# Varying a minibinder against Barstar

The starting design is an 89-residue, three-helix minibinder that rests its first and third helices against Barstar, a ribonuclease (barnase) inhibitor from Zymobacter. All structures and binding effects described here are computed, not measured, and may be mistaken.

Starting design: SEERARGMSKEEKKNLIRLVIHIANRIINELLEKVKPETREKREILREARKLLKKAEEARRRGRASDKEVYHLLKRIVEAKKRFEKAMQ

Target: MQIPIDGQQIHSFDDFFQQCATALGDEVTWCHDLDGLHELLVTGLPKATTLVWASAATSRAALGDEQYLELVDVLENAVHVQRRFGWAGAFAYQLA

Modelled complex:
Amino acid sequence: MQIPIDGQQIHSFDDFFQQCATALGDEVTWCHDLDGLHELLVTGLPKATTLVWASAATSRAALGDEQYLELVDVLENAVHVQRRFGWAGAFAYQLA
Amino acid sequence: SEERARGMSKEEKKNLIRLVIHIANRIINELLEKVKPETREKREILREARKLLKKAEEARRRGRASDKEVYHLLKRIVEAKKRFEKAMQ
Repeated sequence: MQIPIDGQQIHSFDDFFQQCATALGDEVTWCHDLDGLHELLVTGLPKATTLVWASAATSRAALGDEQYLELVDVLENAVHVQRRFGWAGAFAYQLA
Repeated sequence: SEERARGMSKEEKKNLIRLVIHIANRIINELLEKVKPETREKREILREARKLLKKAEEARRRGRASDKEVYHLLKRIVEAKKRFEKAMQ
């Protein structure tokens, strides 16, 4: 399963959360902060998922470095949690 | 597994404890404020979430936890969340 992120449309955390919801459908309980996003990526995905962040550099310019890196840290932490529980390949992400 | 045997960094353990607290609070809030725990299964889930919250808050206050403690907390809260989601269907 894929979560496509259109980085040209990312100006806030809420934009990112909304694109995740669109990709995952109505069955996903919404996150309103980074802790909710982390919970979603670690425990809320029903199957192996890859998040593909297209135009991430454009998103970085719009969010600023601090907010961009906070999002990337959540993605990276979710990958590490999945690998530590033996869920290799359960969550992965790509910055394009 | 091998990565669990090697241990977690202090920062990783802090992040995982924070995640346990977050999930426990969401389960508790949903069951008390939005839905009410009308079945035995929901009441059992609430009791488990409260227990895990208390243990995680104690670990956070100590500022340290063993790898086994963190792994156990996270495994149990993930299982509780799955039971919660099934019970809410």

The binder's L19, H22, I23, R26 and K81 surround target E39, while its R18 pairs with target D35. Binder L16, Y71, L74 and V78 cover a more hydrophobic surface formed by target T43, V81, F85 and W87, and the binder's opening loop reaches target R84. Each candidate makes its replacements in the best design so far.

## Candidate 1

Problem: What happens with G7->F in the opening loop and H22->I in helix 1?

Solution: Predicted binding is far weaker, and no reliable pose emerges. H22 lies against target D35 and E39 and hydrogen-bonds to the latter, which isoleucine cannot do. That loss is a plausible cause, though a bulky ring replacing G7, which grazes target R84, may contribute.

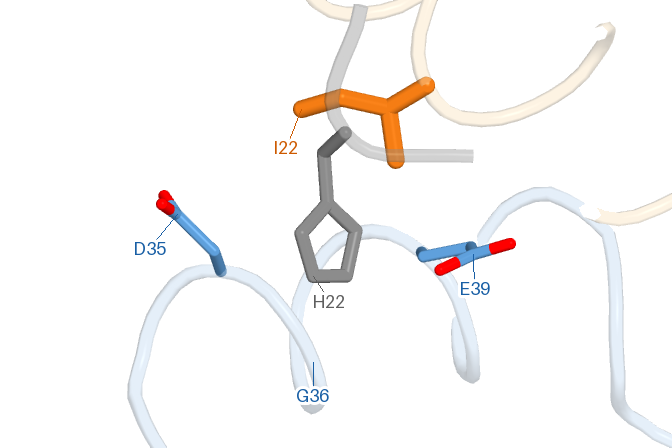
H22->I, with the old side chain in gray, the new one in orange, and target D35, G36 and E39 in blue. In every panel, a dashed line is a polar contact in that particular model; the text follows the consensus of the predictions, so the two can differ.

## Candidate 2

Problem: How do L74->W and K81->H, both in helix 3, fare?

Solution: The pair ranks far lower. Tryptophan keeps leucine's contact with target F85 and also reaches V42, V81 and W87. Histidine touches target T43 and W87 but loses lysine's salt bridge to E39 and hydrogen bond to T43. Wider hydrophobic contact may not repay those polar losses, although neither replacement is tested alone.

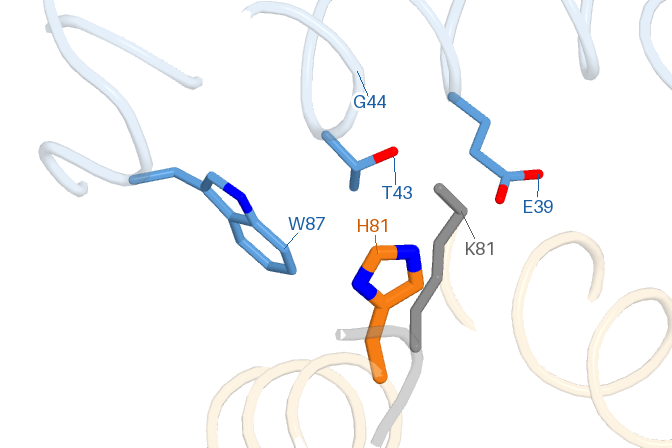
K81->H beside target E39, T43, G44 and W87.

## Candidate 3

Problem: What does R26->K in helix 1 do?

Solution: It comes out far behind in the prediction, with no dependable placement on the target. R26 forms a salt bridge with target E39. Since lysine is also positive, charge alone seems insufficient, and arginine's reach and flat hydrogen-bonding tip probably matter.

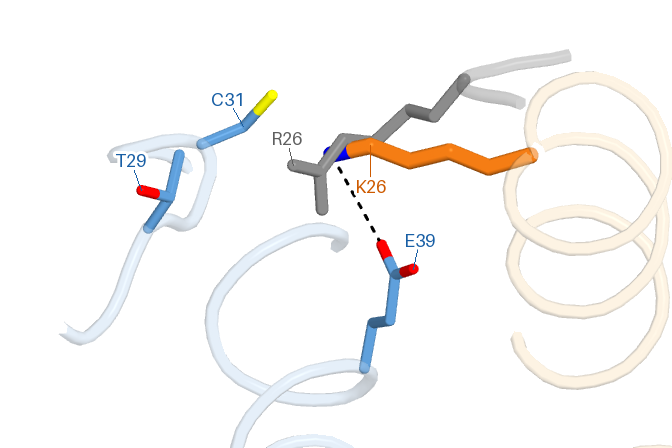
R26->K with target T29, C31 and E39.

## Candidate 4

Problem: Where do L52->I in helix 2 and V78->L in helix 3 leave the design?

Solution: It ranks higher, and both replacements are carried forward. Position 52 has no stable target contact before or after. Position 78 still meets target T43 and W87, where the longer leucine might fit more snugly. Binder R4 also gains contacts with target R84 and F85, and binder R6 with R84. Neither replacement can take sole credit.

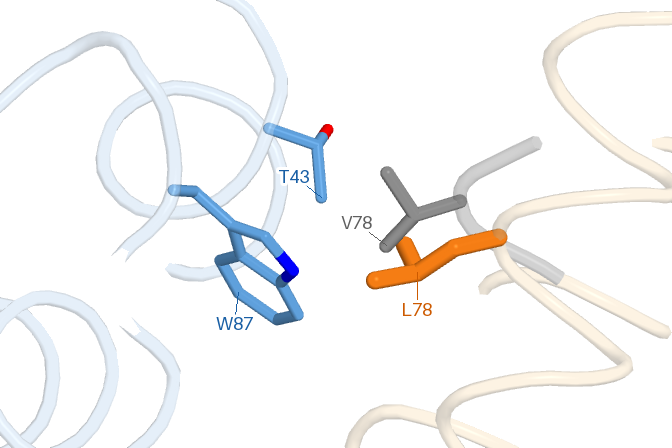
V78->L next to target T43 and W87.

## Candidate 5

Problem: What is the effect of M8->H in the opening loop?

Solution: The predicted effect is negative. Methionine rests against target R84, whereas histidine finds no lasting partner, and binder E3 and R4 also lose contacts with R84. The flexible, nonpolar methionine may help hold the loop along that arginine.

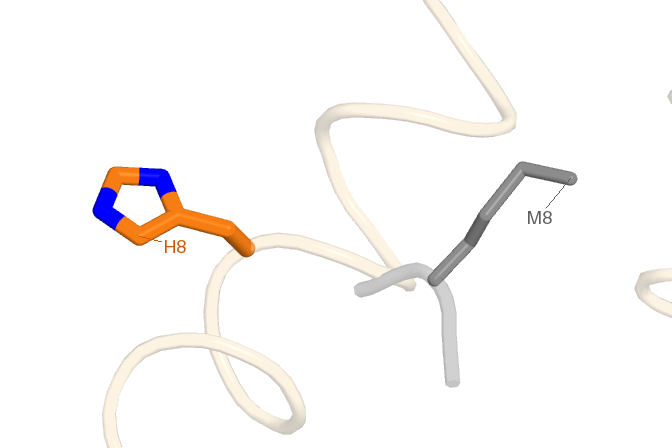
M8->H, with the old binder laid onto the new pose and no target residue close enough to draw.

## Candidate 6

Problem: How does helix 1 respond to L19->T and R26->L?

Solution: Together they are predicted to be very harmful, leaving the pose uncertain. L19 nestles against target H38, E39 and V42, while R26 touches target W30 and pairs with E39. Threonine probably underfills the first site and leucine cannot form the salt bridge, so either could be responsible.

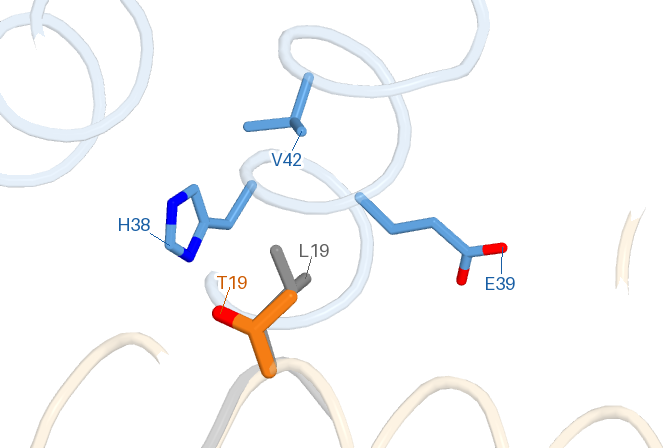
L19->T, with the variant laid onto the earlier design's pose near target H38, E39 and V42.

## Candidate 7

Problem: What follows from R18->E in helix 1?

Solution: Predicted binding is weaker. The salt bridge to target D35 disappears, and glutamate makes no steady contact in its place, as might be expected of one acid near another. Binder K81 also loses its packing against target T43.

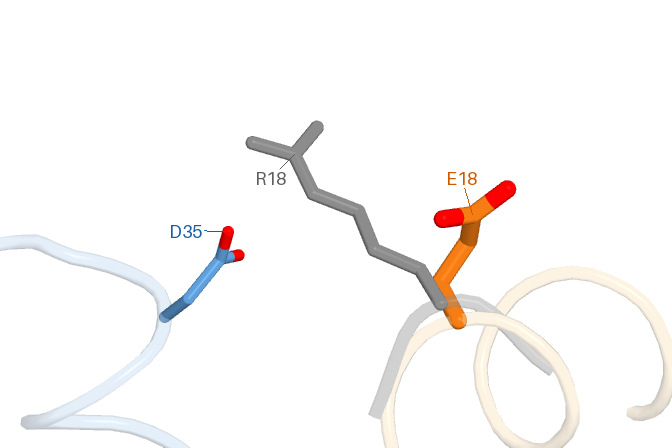
R18->E and target D35.

## Candidate 8

Problem: How does I23->H in helix 1 compare with the best design so far?

Solution: It ranks far lower and cannot be placed with confidence. I23 sits against target E39, among the binder's other contacts with that residue. A flat, polar ring may fit this crowded spot less well than a branched hydrocarbon does.

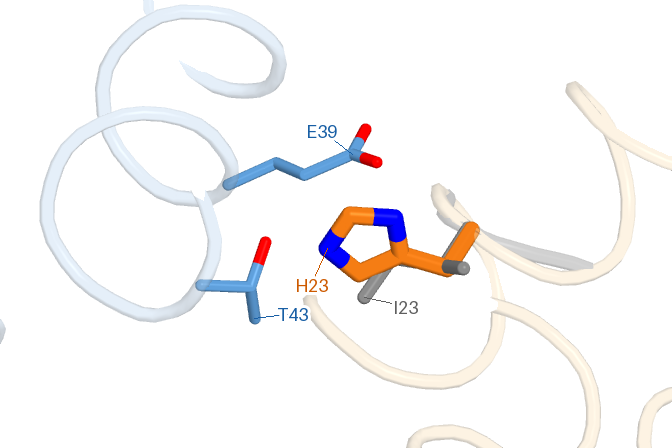
I23->H, with the variant laid onto the earlier design's pose beside target E39 and T43.

## Candidate 9

Problem: What comes of E3->W and G7->D in the opening loop?

Solution: The candidate comes out behind in the prediction. E3 touches target R83 and hydrogen-bonds through its backbone to target R84, while tryptophan only leans on R84. Aspartate loses glycine's faint contact with R84, and binder R4 loses its hydrogen bonds to the target backbone. Either replacement may be shifting the loop.

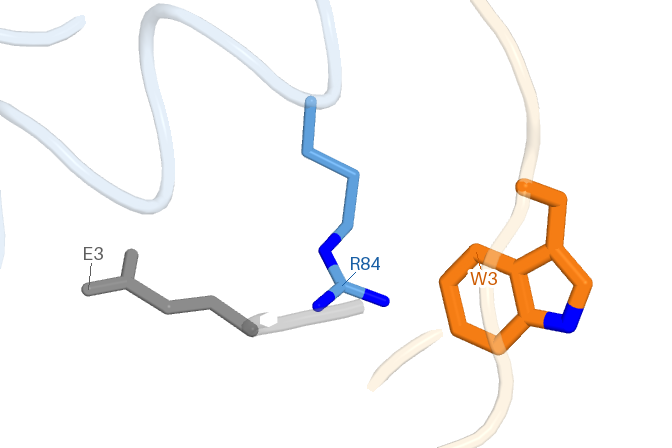
E3->W near target R84, with the old binder laid onto the new pose.

## Candidate 10

Problem: What about E3->K alone in the same loop?

Solution: It is predicted to be harmless, ranking about the same, and is not kept. Lysine makes no lasting target contact, and binder R4 loses hydrogen bonds to the backbone of target R84 and F85. However, binder R6 no longer crowds the like-charged R84, which may offset those losses.

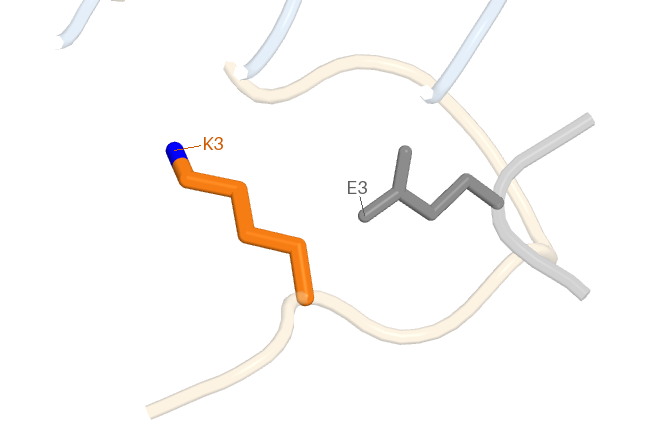
E3->K, with the old binder laid onto the new pose and no target residue within drawing range.

## Candidate 11

Problem: How do L16->V and R26->V in helix 1 turn out?

Solution: The predicted effect is strongly negative. L16 rests on target V81, which the shorter valine only brushes. V26 scarcely reaches target E39, giving up arginine's salt bridge there and its contact with target W30. Candidate 3 makes position 26 the likelier cause, but both may contribute.

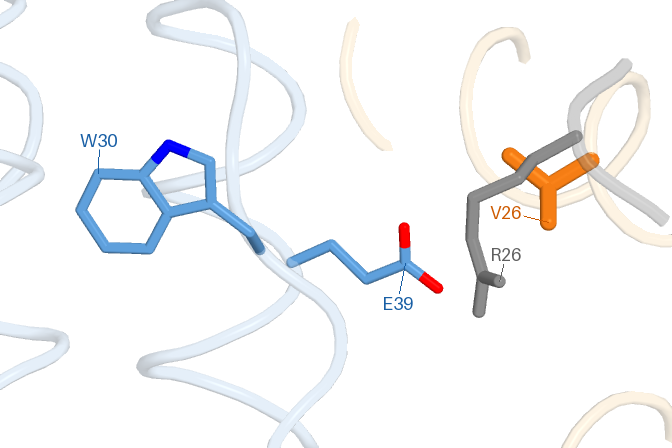
R26->V with target W30 and E39.

## Candidate 12

Problem: Where does R47->K in helix 2 rank?

Solution: It ranks about level with the best design so far, so R47 stays. Neither side chain steadily contacts the target, which probably explains why a swap so costly at position 26 is tolerated here.

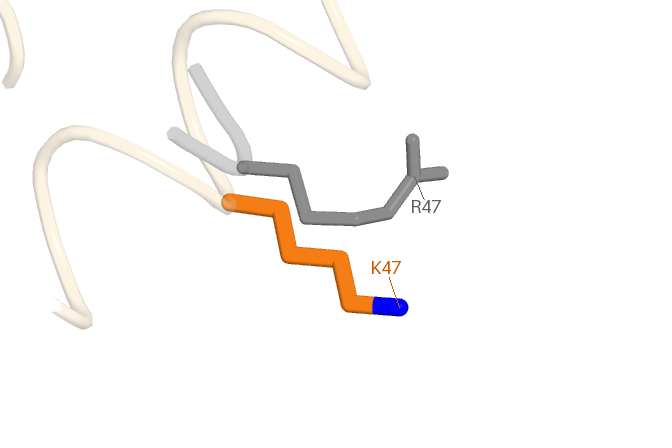
R47->K, with no target residue near enough to show.

## Candidate 13

Problem: What results from H22->K in helix 1 with Y71->I in helix 3?

Solution: Predicted binding is much weaker, and the pose is unresolved. H22 fits against target D35 and E39, and Y71 against target F85. Lysine's charge suits the acids, but it may not reproduce histidine's fit and hydrogen bond. Losing the aromatic ring at position 71 could also matter.

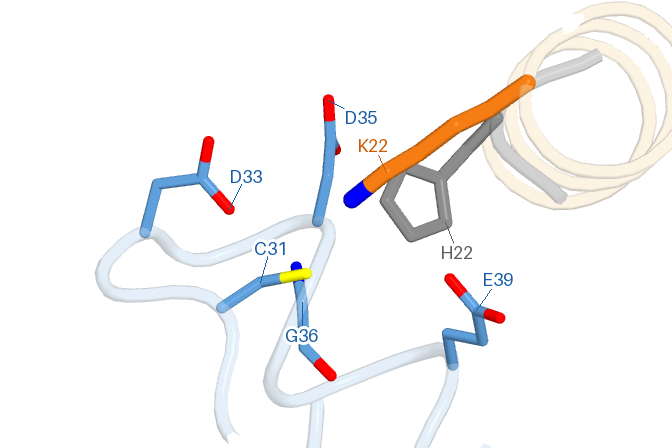
H22->K among target C31, D33, D35, G36 and E39.

## Candidate 14

Problem: How does the design fare with N25->Q in helix 1 and L78->V in helix 3?

Solution: The predicted effect is about neutral, and neither replacement is kept. Position 25 has no regular target partner in either form. Valine at 78 keeps the contact with target W87 but loses T43. Unless Q25 compensates, this suggests that leucine alone does not explain the gain in candidate 4.

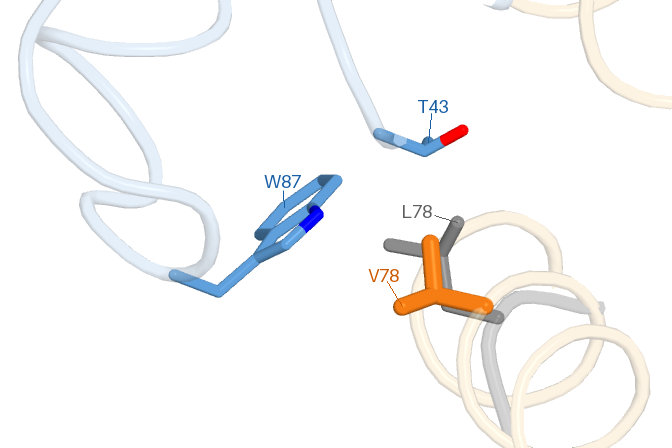
L78->V beside target T43 and W87.

## Candidate 15

Problem: What happens when R4->Y in the opening loop accompanies H22->K in helix 1?

Solution: The pair comes out far behind in the prediction, without a trustworthy pose. R4 lies along target R84 and F85 and hydrogen-bonds to their backbone, while H22 bonds to target E39. Both candidates carrying K22 fall sharply, which points toward a need for histidine, though neither isolates it.

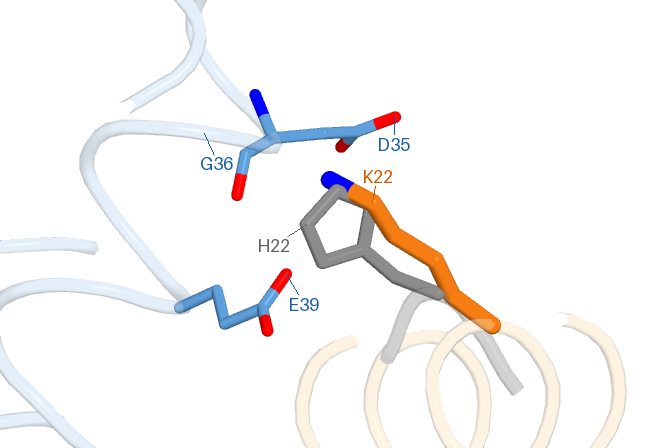
H22->K near target D35, G36 and E39.

## Candidate 16

Problem: What is the effect of E30->V in helix 1?

Solution: It is predicted to be helpful and joins I52 and L78 in the best design so far. Neither residue at position 30 holds a target contact, so direct contacts do not explain the gain. Removing a negative charge might suit this acidic target surface. The opening loop also rearranges: binder A5 meets target F85 and R6 no longer crowds target R84, while hydrogen bonds are both gained and lost.

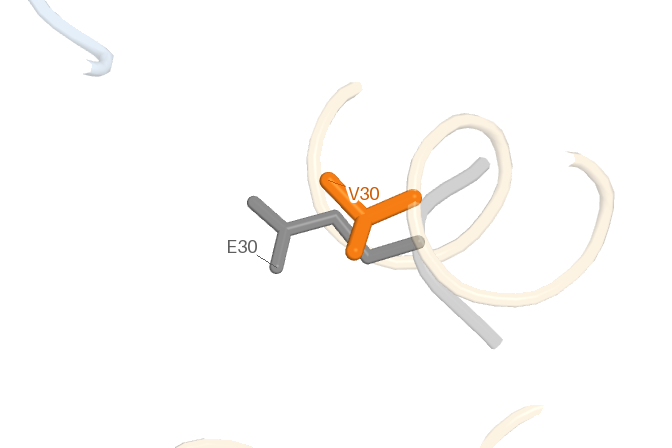
E30->V, with no target residue close enough to appear.

## Candidate 17

Problem: How do R4->L in the opening loop and L19->Q in helix 1 perform?

Solution: They rank far lower, and the binder's placement becomes doubtful. Leucine lacks the side-chain donors with which R4 bonds to the backbone of target R84. Glutamine puts a polar amide where L19 meets target H38, E39 and V42. Either change could unsettle the interface.

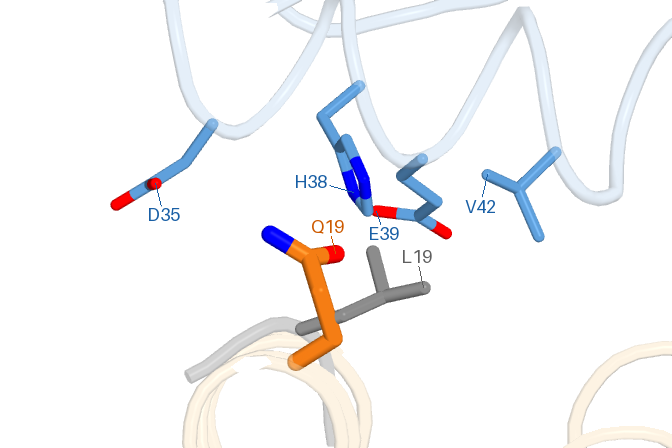
L19->Q with target D35, H38, E39 and V42.

## Candidate 18

Problem: What do L19->V and R26->V in helix 1 do together?

Solution: Predicted binding is far weaker, with no convincing pose. Valine stays hydrophobic at 19 but may be too short to span target H38, E39 and V42. At 26 it cannot form a salt bridge to E39. That loss could suffice, so the cost of V19 itself is unknown.

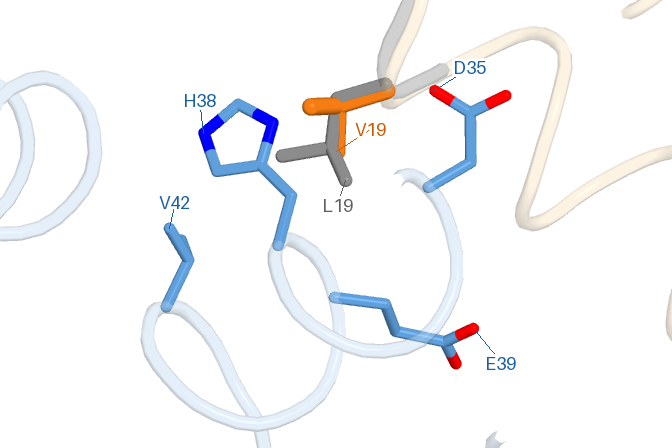
L19->V, with the variant laid onto the earlier design's pose by target D35, H38, E39 and V42.

## Candidate 19

Problem: Where do A5->I and R6->Q in the opening loop leave the design?

Solution: It ranks lower, and neither is kept. Position 5 still touches target F85, and position 6 retains its backbone hydrogen bond to target R84. Neighboring binder R4, however, loses its contact with F85 and its bond to the backbone of R84. This may outweigh the packing that binder K81 regains against target T43.

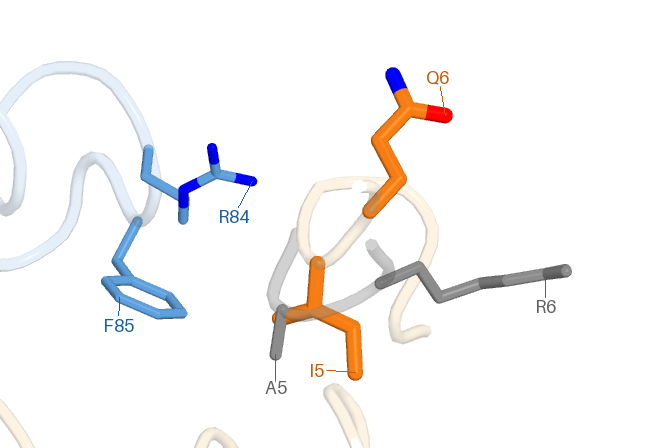
A5->I and R6->Q alongside target R84 and F85.

## The final design and what the target wants

The best design overall is candidate 16, which carries E30->V, L52->I and V78->L. It ranks far higher than the start, and its interface is predicted with confidence.

Final design: SEERARGMSKEEKKNLIRLVIHIANRIINVLLEKVKPETREKREILREARKILKKAEEARRRGRASDKEVYHLLKRILEAKKRFEKAMQ

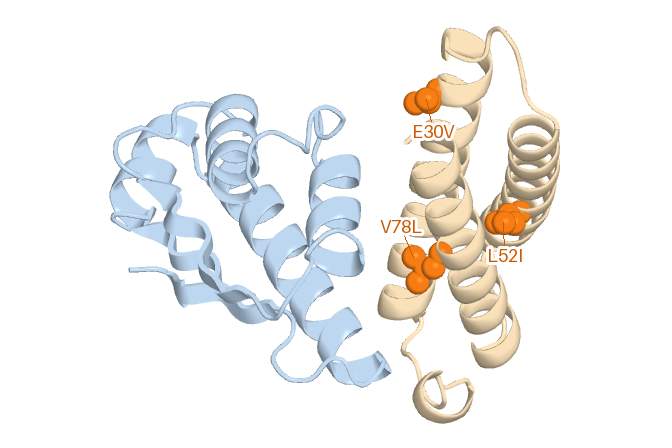
The whole final complex, with the target in pale blue, the binder in pale orange and side chains that differ from the start as orange spheres.

The predictions favor a closely fitted set of side chains around target E39. Single replacements give the clearest support for arginine at binder position 26 and nonpolar isoleucine at 23, along with a positive residue at 18 facing target D35. Paired replacements suggest, less firmly, leucine at 19, a hydrogen-bonding histidine at 22 and lysine at 81.

Against target V81, F85, T43 and W87, the favored design keeps hydrophobic or aromatic residues at binder positions 16, 71, 74 and 78, with some latitude at 78. Its opening loop holds target R84 and F85 through R4, a small A5, the backbone of R6 and a flexible M8. Just outside the interface, valine is preferred to glutamate at binder position 30.

The predictions argue against placing an acid opposite target D35, shortening or reshaping the side chains around target E39, and adding bulk that may displace the opening loop. Neither a matching charge nor wider hydrophobic contact is enough to ensure stronger predicted binding.